# Replacing residues in a nanobody against a nuclear transport factor 2 family protein

A tryptophan stands out at this site, offering both a broad aromatic face and a hydrogen-bond donor from its place on a helix. It belongs to our target, a nuclear transport factor 2 family protein from an Actinomycetes bacterium. The binder is a 112-residue nanobody. The structures and binding effects described here, however plausible, are all computed rather than measured.

Target sequence: MFGVMNADAAARRWIDAWSRSWRELDADLLQPIYTPETVHRSHPFREPGNPIDYARWALAEEEGEPEVWMGEPVVAGDRAAIEWWAVVTENGKEVSLAGTSIVRFGADGRAVEQTDYWGHAEGSIRPFKGWGQTPSGSGPTPAP

Starting nanobody: EVQLVESGGGLVQAGGSLRLSCVASGIIVEFNRLAWYRQPPGNERDWVATIYLVSTKYADSVKGRFTVSRDNAKNTLYLQMNSLEPEDTATYYCWDDDNKIWGQGTLVTVSS

Predicted starting complex, target first:
């Protein structure tokens, strides 16, 4: 089914779906990565809800073509931490959003739990150099 | 539990100013899409203003006269109303669009 690589593959499917959904402002593109029972907090201080309903609500006021960046997923077991960054326009004002989603995947690779942690800033701020990448040399200590 | 409590309403002369407050609990106002609505006597409730993140929006009838803002430290939403007209007479409500919750309202009466 899903083995050791399943959470990484599931995270990359999540990344692809959200990248397309956000850039196209089409929440229905998220259908394949969620279940009807997925528990989603779009901020830790928000009440849980359905992620498709949230995306429809969140994207409804965004204009034009949002710029979206996704980082390399950090995977542990059936969970991934996925960094994301966006520059969006709402009511003629640009806002930059940057955050991390903590996602737990089920056996079929669909998200069963998700919590989003993010901040915002006025204007168009793009990711800094090296954002979202796995650092070089972060592997095991070299053998003597 | 989410609660929204409006205050600051009262009687004011035309041309005057008034500031309404909406103190929130159970949410963090910085991150929620929050709005003011008003219900004139005998009429339907009308949207007045919305604040979300860096964006503010206003109904045409109040642009230039009303300002929505928030104080994140006090977890409070404000509506500053200037150049008030008798047509601004209404019960004003705070609305949390994230949770679909209304406050109880505060009455503003603008005398001619």
């Amino acid at each position: 089914m899903f083995g050791v690589m399943n959470a990484d593959a599931a995270a990359r499917r999540w990344i692809d779906a959200w990248s397309r959904s956000w850039r196209e402002l089409d929440a229905d593109l998220l259908q394949p990565i969620y279940t009807p029972e997925t528990v989603h907090r779009s901020h830790p201080f928000r009440e849980p809800g359905n992620p498709i309903d949230y995306a429809r609500w969140a994207l409804a006021e965004e204009e034009g073509e949002p710029e979206v960046w996704m980082g390399e997923p950090v995977v542990a077991g059936d969970r991934a931490a996925i960094e994301w960054w966006a520059v969006v326009t709402e009511n003629g004002k640009e806002v930059s959003l940057a955050g991390t989603s903590i996602v737990r995947f089920g056996a079929d690779g669909r998200a069963v739990e998700q919590t989003d942690y993010w901040g915002h800033a006025e204007g168009s701020i793009r990711p800094f150099k090296g954002w979202g990448q796995t650092p070089s040399g972060s592997g095991p200590t070299p053998a003597p | 539990e989410v609660q929204l409590v409006e205050s600051g309403g009262g009687l004011v002369q035309a041309g005057g100013s008034l500031r309404l407050s909406c103190v929130a609990s159970g949410i963090i106002v910085e991150f929620n899409r929050l709005a003011w609505y008003r219900q004139p006597p005998g009429n339907e409730r009308d949207w007045v203003a919305t604040i979300y993140l860096v964006s503010t929006k206003y109904a045409d009838s109040v642009k230039g006269r009303f300002t929505v803002s928030r104080d994140n430290a006090k977890n409070t939403l404000y509506l500053q109303m200037n150049s008030l007209e008798p047509e601004d007479t209404a019960t004003y409500y705070c609305w949390d669009d994230d949770n679909k919750i209304w406050g109880q309202g505060t009455l503003v009466t603008v005398s001619s």

Numbering runs sequentially along each chain and follows no antibody scheme. The tryptophan is target W57, met by the binder's R33, Y52, D97 and D98. The site also includes the target's loop residues H43, F45, R46, E61 and N91, and strands carrying E90, V95, W118 and H120.

Replacements are always in the binder. Each design is compared with the baseline, the best design up to that point, beginning with the starting nanobody.

## F31→L

The short version for F31→L: likely no change in predicted binding. In CDR1, F31 lies against target H43, W118 and H120, while its backbone hydrogen-bonds to target R46. Leucine keeps all of this except the contact with H120, which suggests that a smaller hydrophobic side chain can do much the same job. The baseline retains F31.

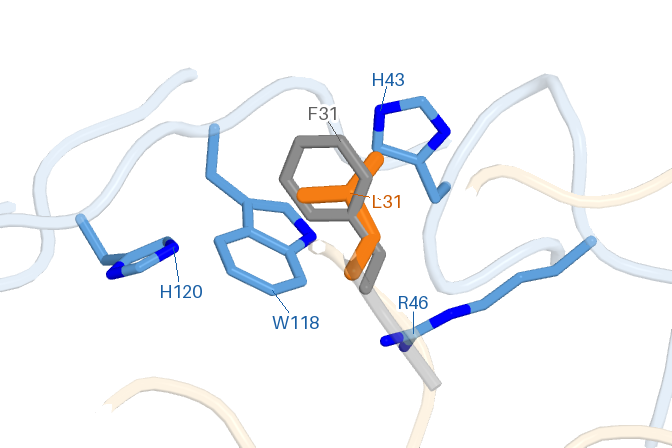
F31→L beside target H43, R46, W118 and H120, with the old side chain in gray, the new one in orange and target residues in blue. Only one of the repeated predictions is pictured each time, with dashes for its possible hydrogen bonds; the text goes by what most predictions agree on, which may be fewer bonds.

## Y52→I

By the model's reckoning, the Y52→I variant is a weaker binder than the baseline. Y52, in CDR2, rests against target W57, whereas the isoleucine variant cannot be placed reliably on the target. Hydrophobicity alone seems insufficient here: isoleucine lacks tyrosine's reach, flat ring and hydroxyl. Y52 stays.

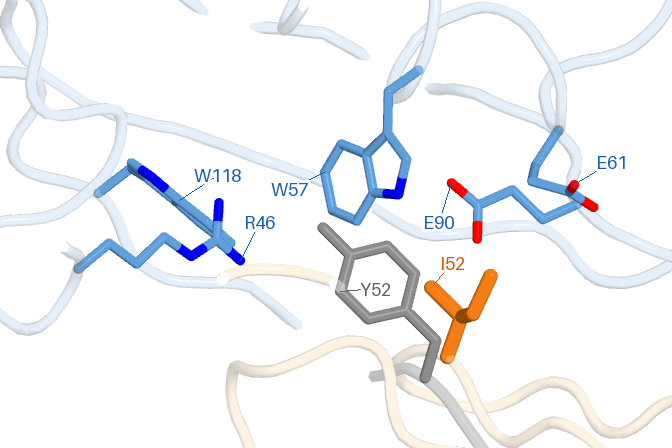
Y52→I with target R46, W57, E61, E90 and W118.

## I28→V, F31→Y and L34→M

If the binder undergoes I28→V, F31→Y and L34→M, its complex with the target is predicted to form more readily. Within CDR1, V28 touches target F45 as isoleucine did, and Y31 preserves phenylalanine's contacts with target H43, W118, H120 and R46. Residue 34 has no persistent contact before or after. These unchanged contacts do not explain the gain, and no single replacement can take the credit. All three enter the baseline.

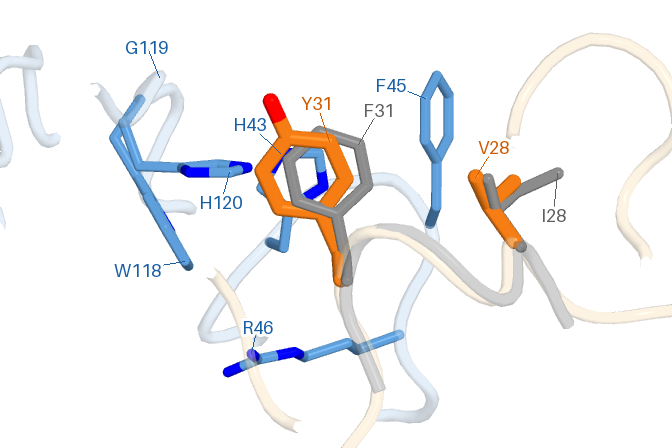
F31→Y and I28→V near target H43, F45, R46, W118 and H120.

## V28→I, Y31→N and S55→D

If V28→I, Y31→N and S55→D are introduced, the computed verdict for binding is severe impairment. No dependable binding arrangement emerges. Isoleucine at 28 merely restores the starting neighbor of target F45, so the others are likelier causes. Asparagine removes the ring that lay against target H43, W118 and H120, and aspartate puts a negative charge where S55 touched the acidic target E90. The baseline is unchanged.

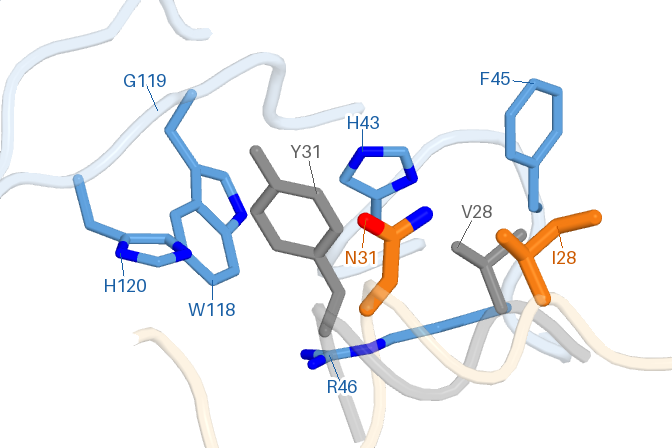
Y31→N and V28→I near target H43, F45, R46, W118 and H120.

## L53→Q

Following L53→Q, the modelled complex shows greatly impaired binding. L53 in CDR2 sits against the rings of target W118 and H120; with glutamine, the binder's position becomes uncertain. Glutamine is similar in size, but its amide needs hydrogen-bond partners when shielded from water. This single replacement suggests that the patch prefers a nonpolar side chain. L53 is kept.

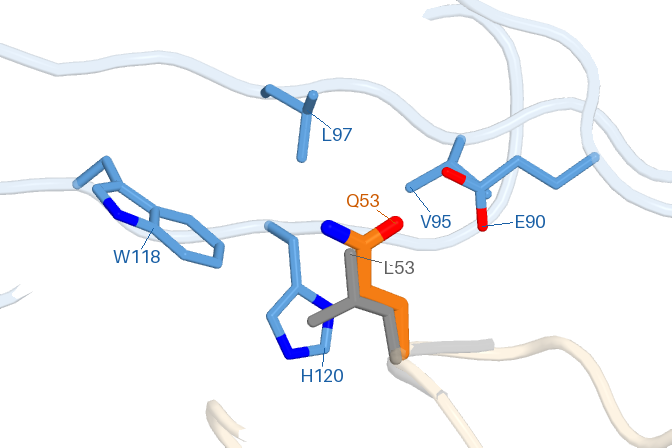
L53→Q among target E90, V95, L97, W118 and H120.

## R33→S, Y52→A and S55→R

Following R33→S, Y52→A and S55→R, this binder is expected to bind far less tightly. In the baseline, R33 leans on target W57, Y52 hydrogen-bonds to target R46, and S55 touches target E90. The variant yields no trustworthy complex. Shortening two large side chains probably removes support, and arginine at 55 may be too bulky despite a charge that complements E90. We cannot separate these effects, and none of the replacements is kept.

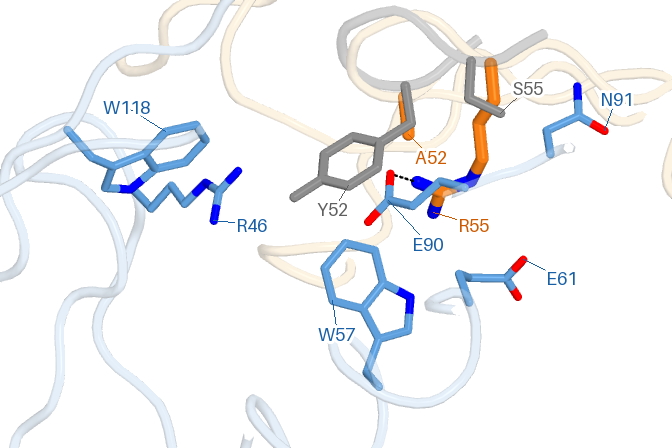
S55→R and Y52→A near target R46, W57, E61, E90 and N91.

## D97→F

The short version for D97→F: predicted binding stays about the same. The binder's D97, in CDR3, hydrogen-bonds to target W57, and phenylalanine packs against that residue instead. The nonpolar contact may roughly repay the lost bond, or the position may simply contribute little. The baseline keeps D97.

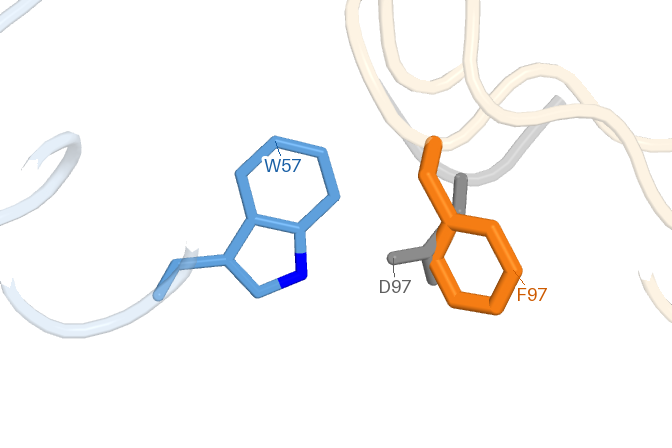
D97→F beside target W57.

## Y31→K, R33→E and K57→Y

By the model's reckoning, the variant with Y31→K, R33→E and K57→Y is a much weaker binder than the baseline. It has no convincing placement, so we reason from the old contacts. Lysine replaces the ring lying against target H43, W118 and H120. Glutamate reverses the charge at 33, next to target W57 and near target E61 and E90. Tyrosine cannot reproduce the salt bridge from binder K57 to target E61. Any of these could contribute, and the baseline stands.

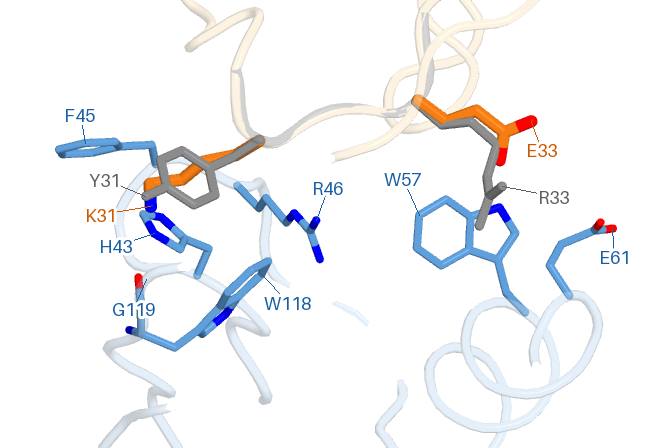
Y31→K and R33→E, laid onto the baseline's pose, with target H43, R46, W57, E61 and W118.

## D98→L

If the binder undergoes D98→L, the complex is predicted to form much more readily. D98 in CDR3 makes a salt bridge with target R46 and touches target W57. Leucine gives up the salt bridge and packs against both residues.

Why might that help? Aspartate pays a price for shedding water, which a salt bridge does not always recover. Leucine avoids that price and suits both the tryptophan ring and the hydrocarbon stretch of arginine. L98 joins the baseline.

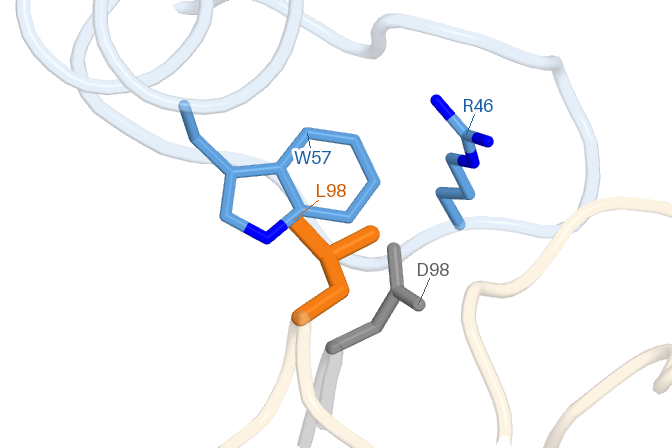
D98→L with target R46 and W57.

## R33→S

If R33→S is introduced alone, the predicted verdict for binding is impairment. In the current baseline, R33 contacts target W57 and forms a salt bridge with target E90. Serine still touches W57 but loses the bridge. A new backbone hydrogen bond from binder V54 to target K93 apparently does not compensate. Arginine's length and charge both seem useful, and it stays.

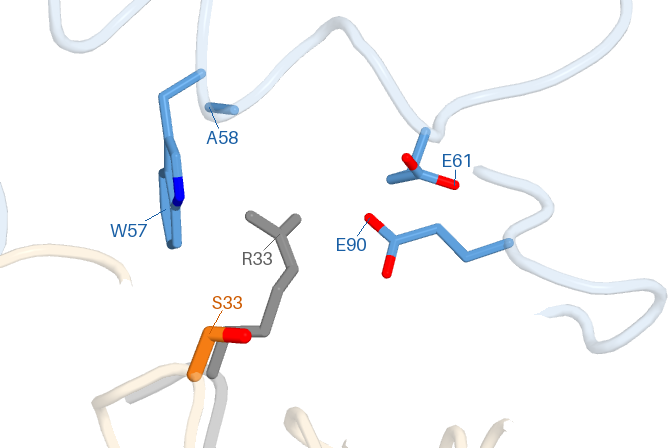
R33→S near target W57, A58, E61 and E90.

## E30→I, Y31→R and L53→M

Following E30→I, Y31→R and L53→M, the complex shows impaired binding in the prediction. Isoleucine loses the hydrogen bond from binder E30 to target H120. R31 keeps the contacts with target H43 and R46, but trades packing on target W118 and H120 for hydrogen bonds to W118's backbone and to H120. M53 keeps leucine's contacts and also reaches target V95. The new contacts may be worth less than the old, though no one replacement can be blamed. The baseline is retained.

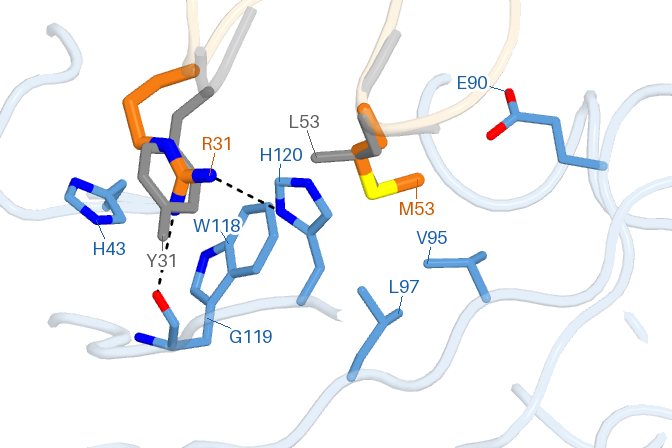
Y31→R and L53→M near target H43, V95, W118 and H120.

## R33→N, K57→T and L98→I

Following R33→N, K57→T and L98→I, this binder is expected to hold the target less tightly. N33 still touches target W57 and T57 still touches target N91, but the salt bridges to target E90 and E61 are gone. I98 meets target R46 and W57 as leucine did. Elsewhere, binder N99 gains packing and a hydrogen bond with target E47, while binder D97 loses its bond to W57. Removing positive charges beside the target's glutamates is a plausible cause. These replacements are dropped.

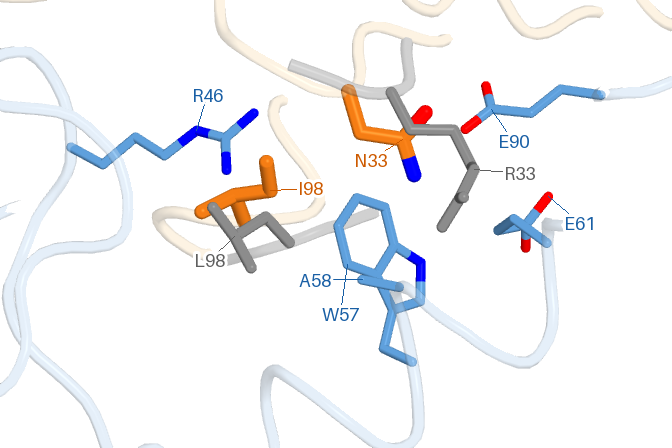
R33→N and L98→I with target R46, W57, E61 and E90.

## R33→M, V54→T and S55→G

The short version for R33→M, V54→T and S55→G: likely far worse binding, as computed. The variant has no reliable docked position. Methionine cannot form R33's salt bridge with target E90. Threonine adds a hydroxyl where V54 packed against target V95 and E122. Glycine may loosen CDR2 where S55 touched target E90 and hydrogen-bonded to its backbone. The individual costs are unknown, and the baseline carries on.

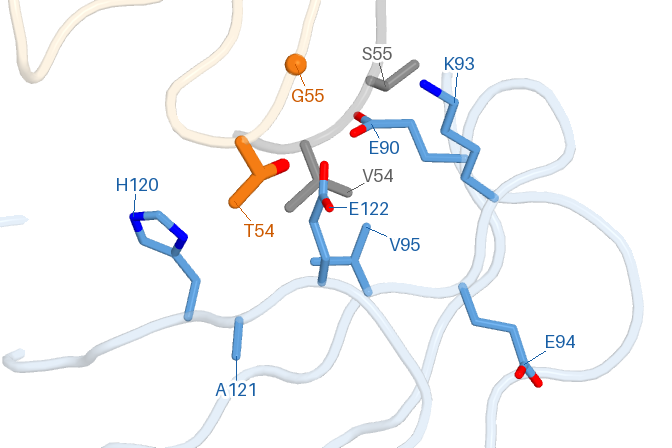
V54→T and S55→G near target E90, K93, V95 and E122.

## Y31→S

By the model's reckoning, the Y31→S variant binds more weakly than the baseline. Serine keeps the backbone hydrogen bond to target R46 but loses the packing against target H43, W118 and H120. The bonds from binder E30 to target H120 and from binder Y52 to target R46 also disappear, although binder V54 gains a backbone bond to target K93. Since leucine was tolerated earlier, nonpolar bulk at 31 probably matters more than a ring as such. Y31 remains.

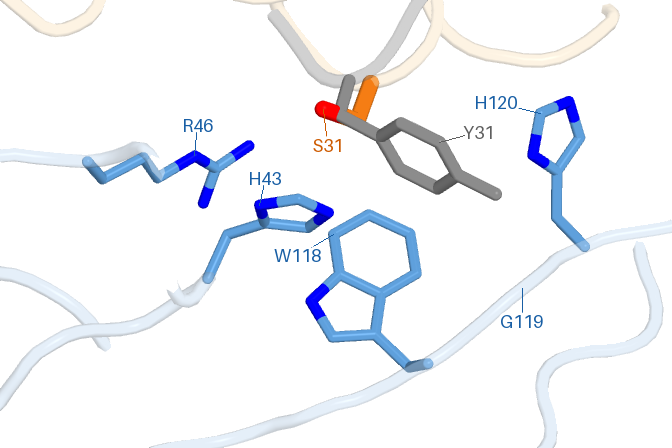
Y31→S beside target H43, R46, W118 and H120.

## Y52→M, K57→H and L98→I

If the binder undergoes Y52→M, K57→H and L98→I, the complex is predicted to form far less readily. M52 abandons tyrosine's contacts with target R46 and W57 and lies against target E61 and E90. H57 hydrogen-bonds to target N91 but loses the salt bridge to E61, while I98 keeps leucine's partners.

Other binder residues rearrange: R33 pairs with target E61, V54 and S55 gain backbone bonds to target E90, and E30 and Y31 lose target H120. This suggests a shifted, less favorable fit, without identifying which replacement causes it. The baseline is unchanged.

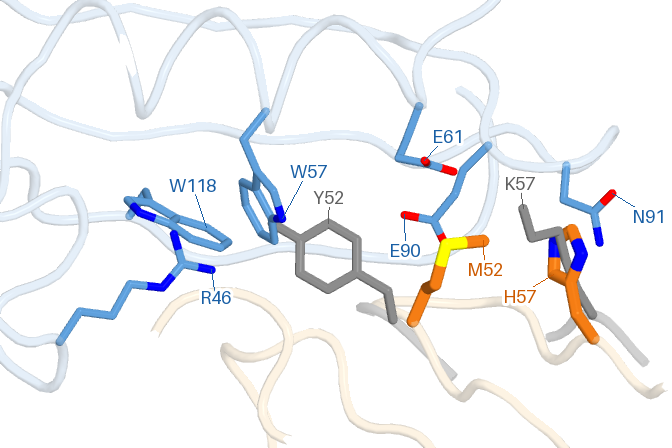
Y52→M and K57→H with target R46, W57, E61, E90 and N91.

## What this target wants from a binder

The best design overall carries I28→V, F31→Y, L34→M and D98→L. It is predicted to bind far better than the starting nanobody, although its modelled interface is only moderately confident.

Final nanobody: EVQLVESGGGLVQAGGSLRLSCVASGIVVEYNRMAWYRQPPGNERDWVATIYLVSTKYADSVKGRFTVSRDNAKNTLYLQMNSLEPEDTATYYCWDDLNKIWGQGTLVTVSS

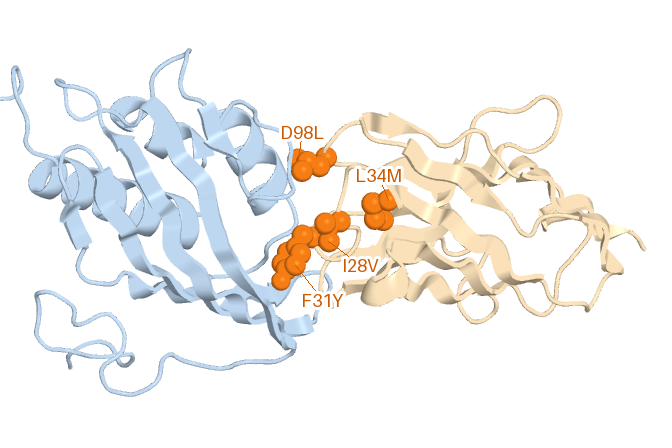
The whole final complex, with the target in pale blue, the binder in pale orange and side chains that differ from the start as orange spheres.

The predictions favor nonpolar packing on two patches. Against target R46 and W57, they prefer leucine to aspartate at binder position 98, and tyrosine at 52. Against target W118 and H120, they favor leucine at 53 and a sizeable, largely nonpolar residue at 31, such as tyrosine or phenylalanine. Binder position 97 accepts either aspartate or phenylalanine.

Facing target E90 and E61, the predictions favor the long, positive side chains of binder R33 and K57. The case for K57 rests on combined replacements, as does the case for keeping binder E30, V54 and S55.

The changes to avoid, on these predictions, are a small polar residue at 31, a polar one at 53, and loss of the ring at 52 or the arginine at 33. At this site, a close nonpolar fit can be worth more than a salt bridge, so each charge needs to be judged by its surroundings.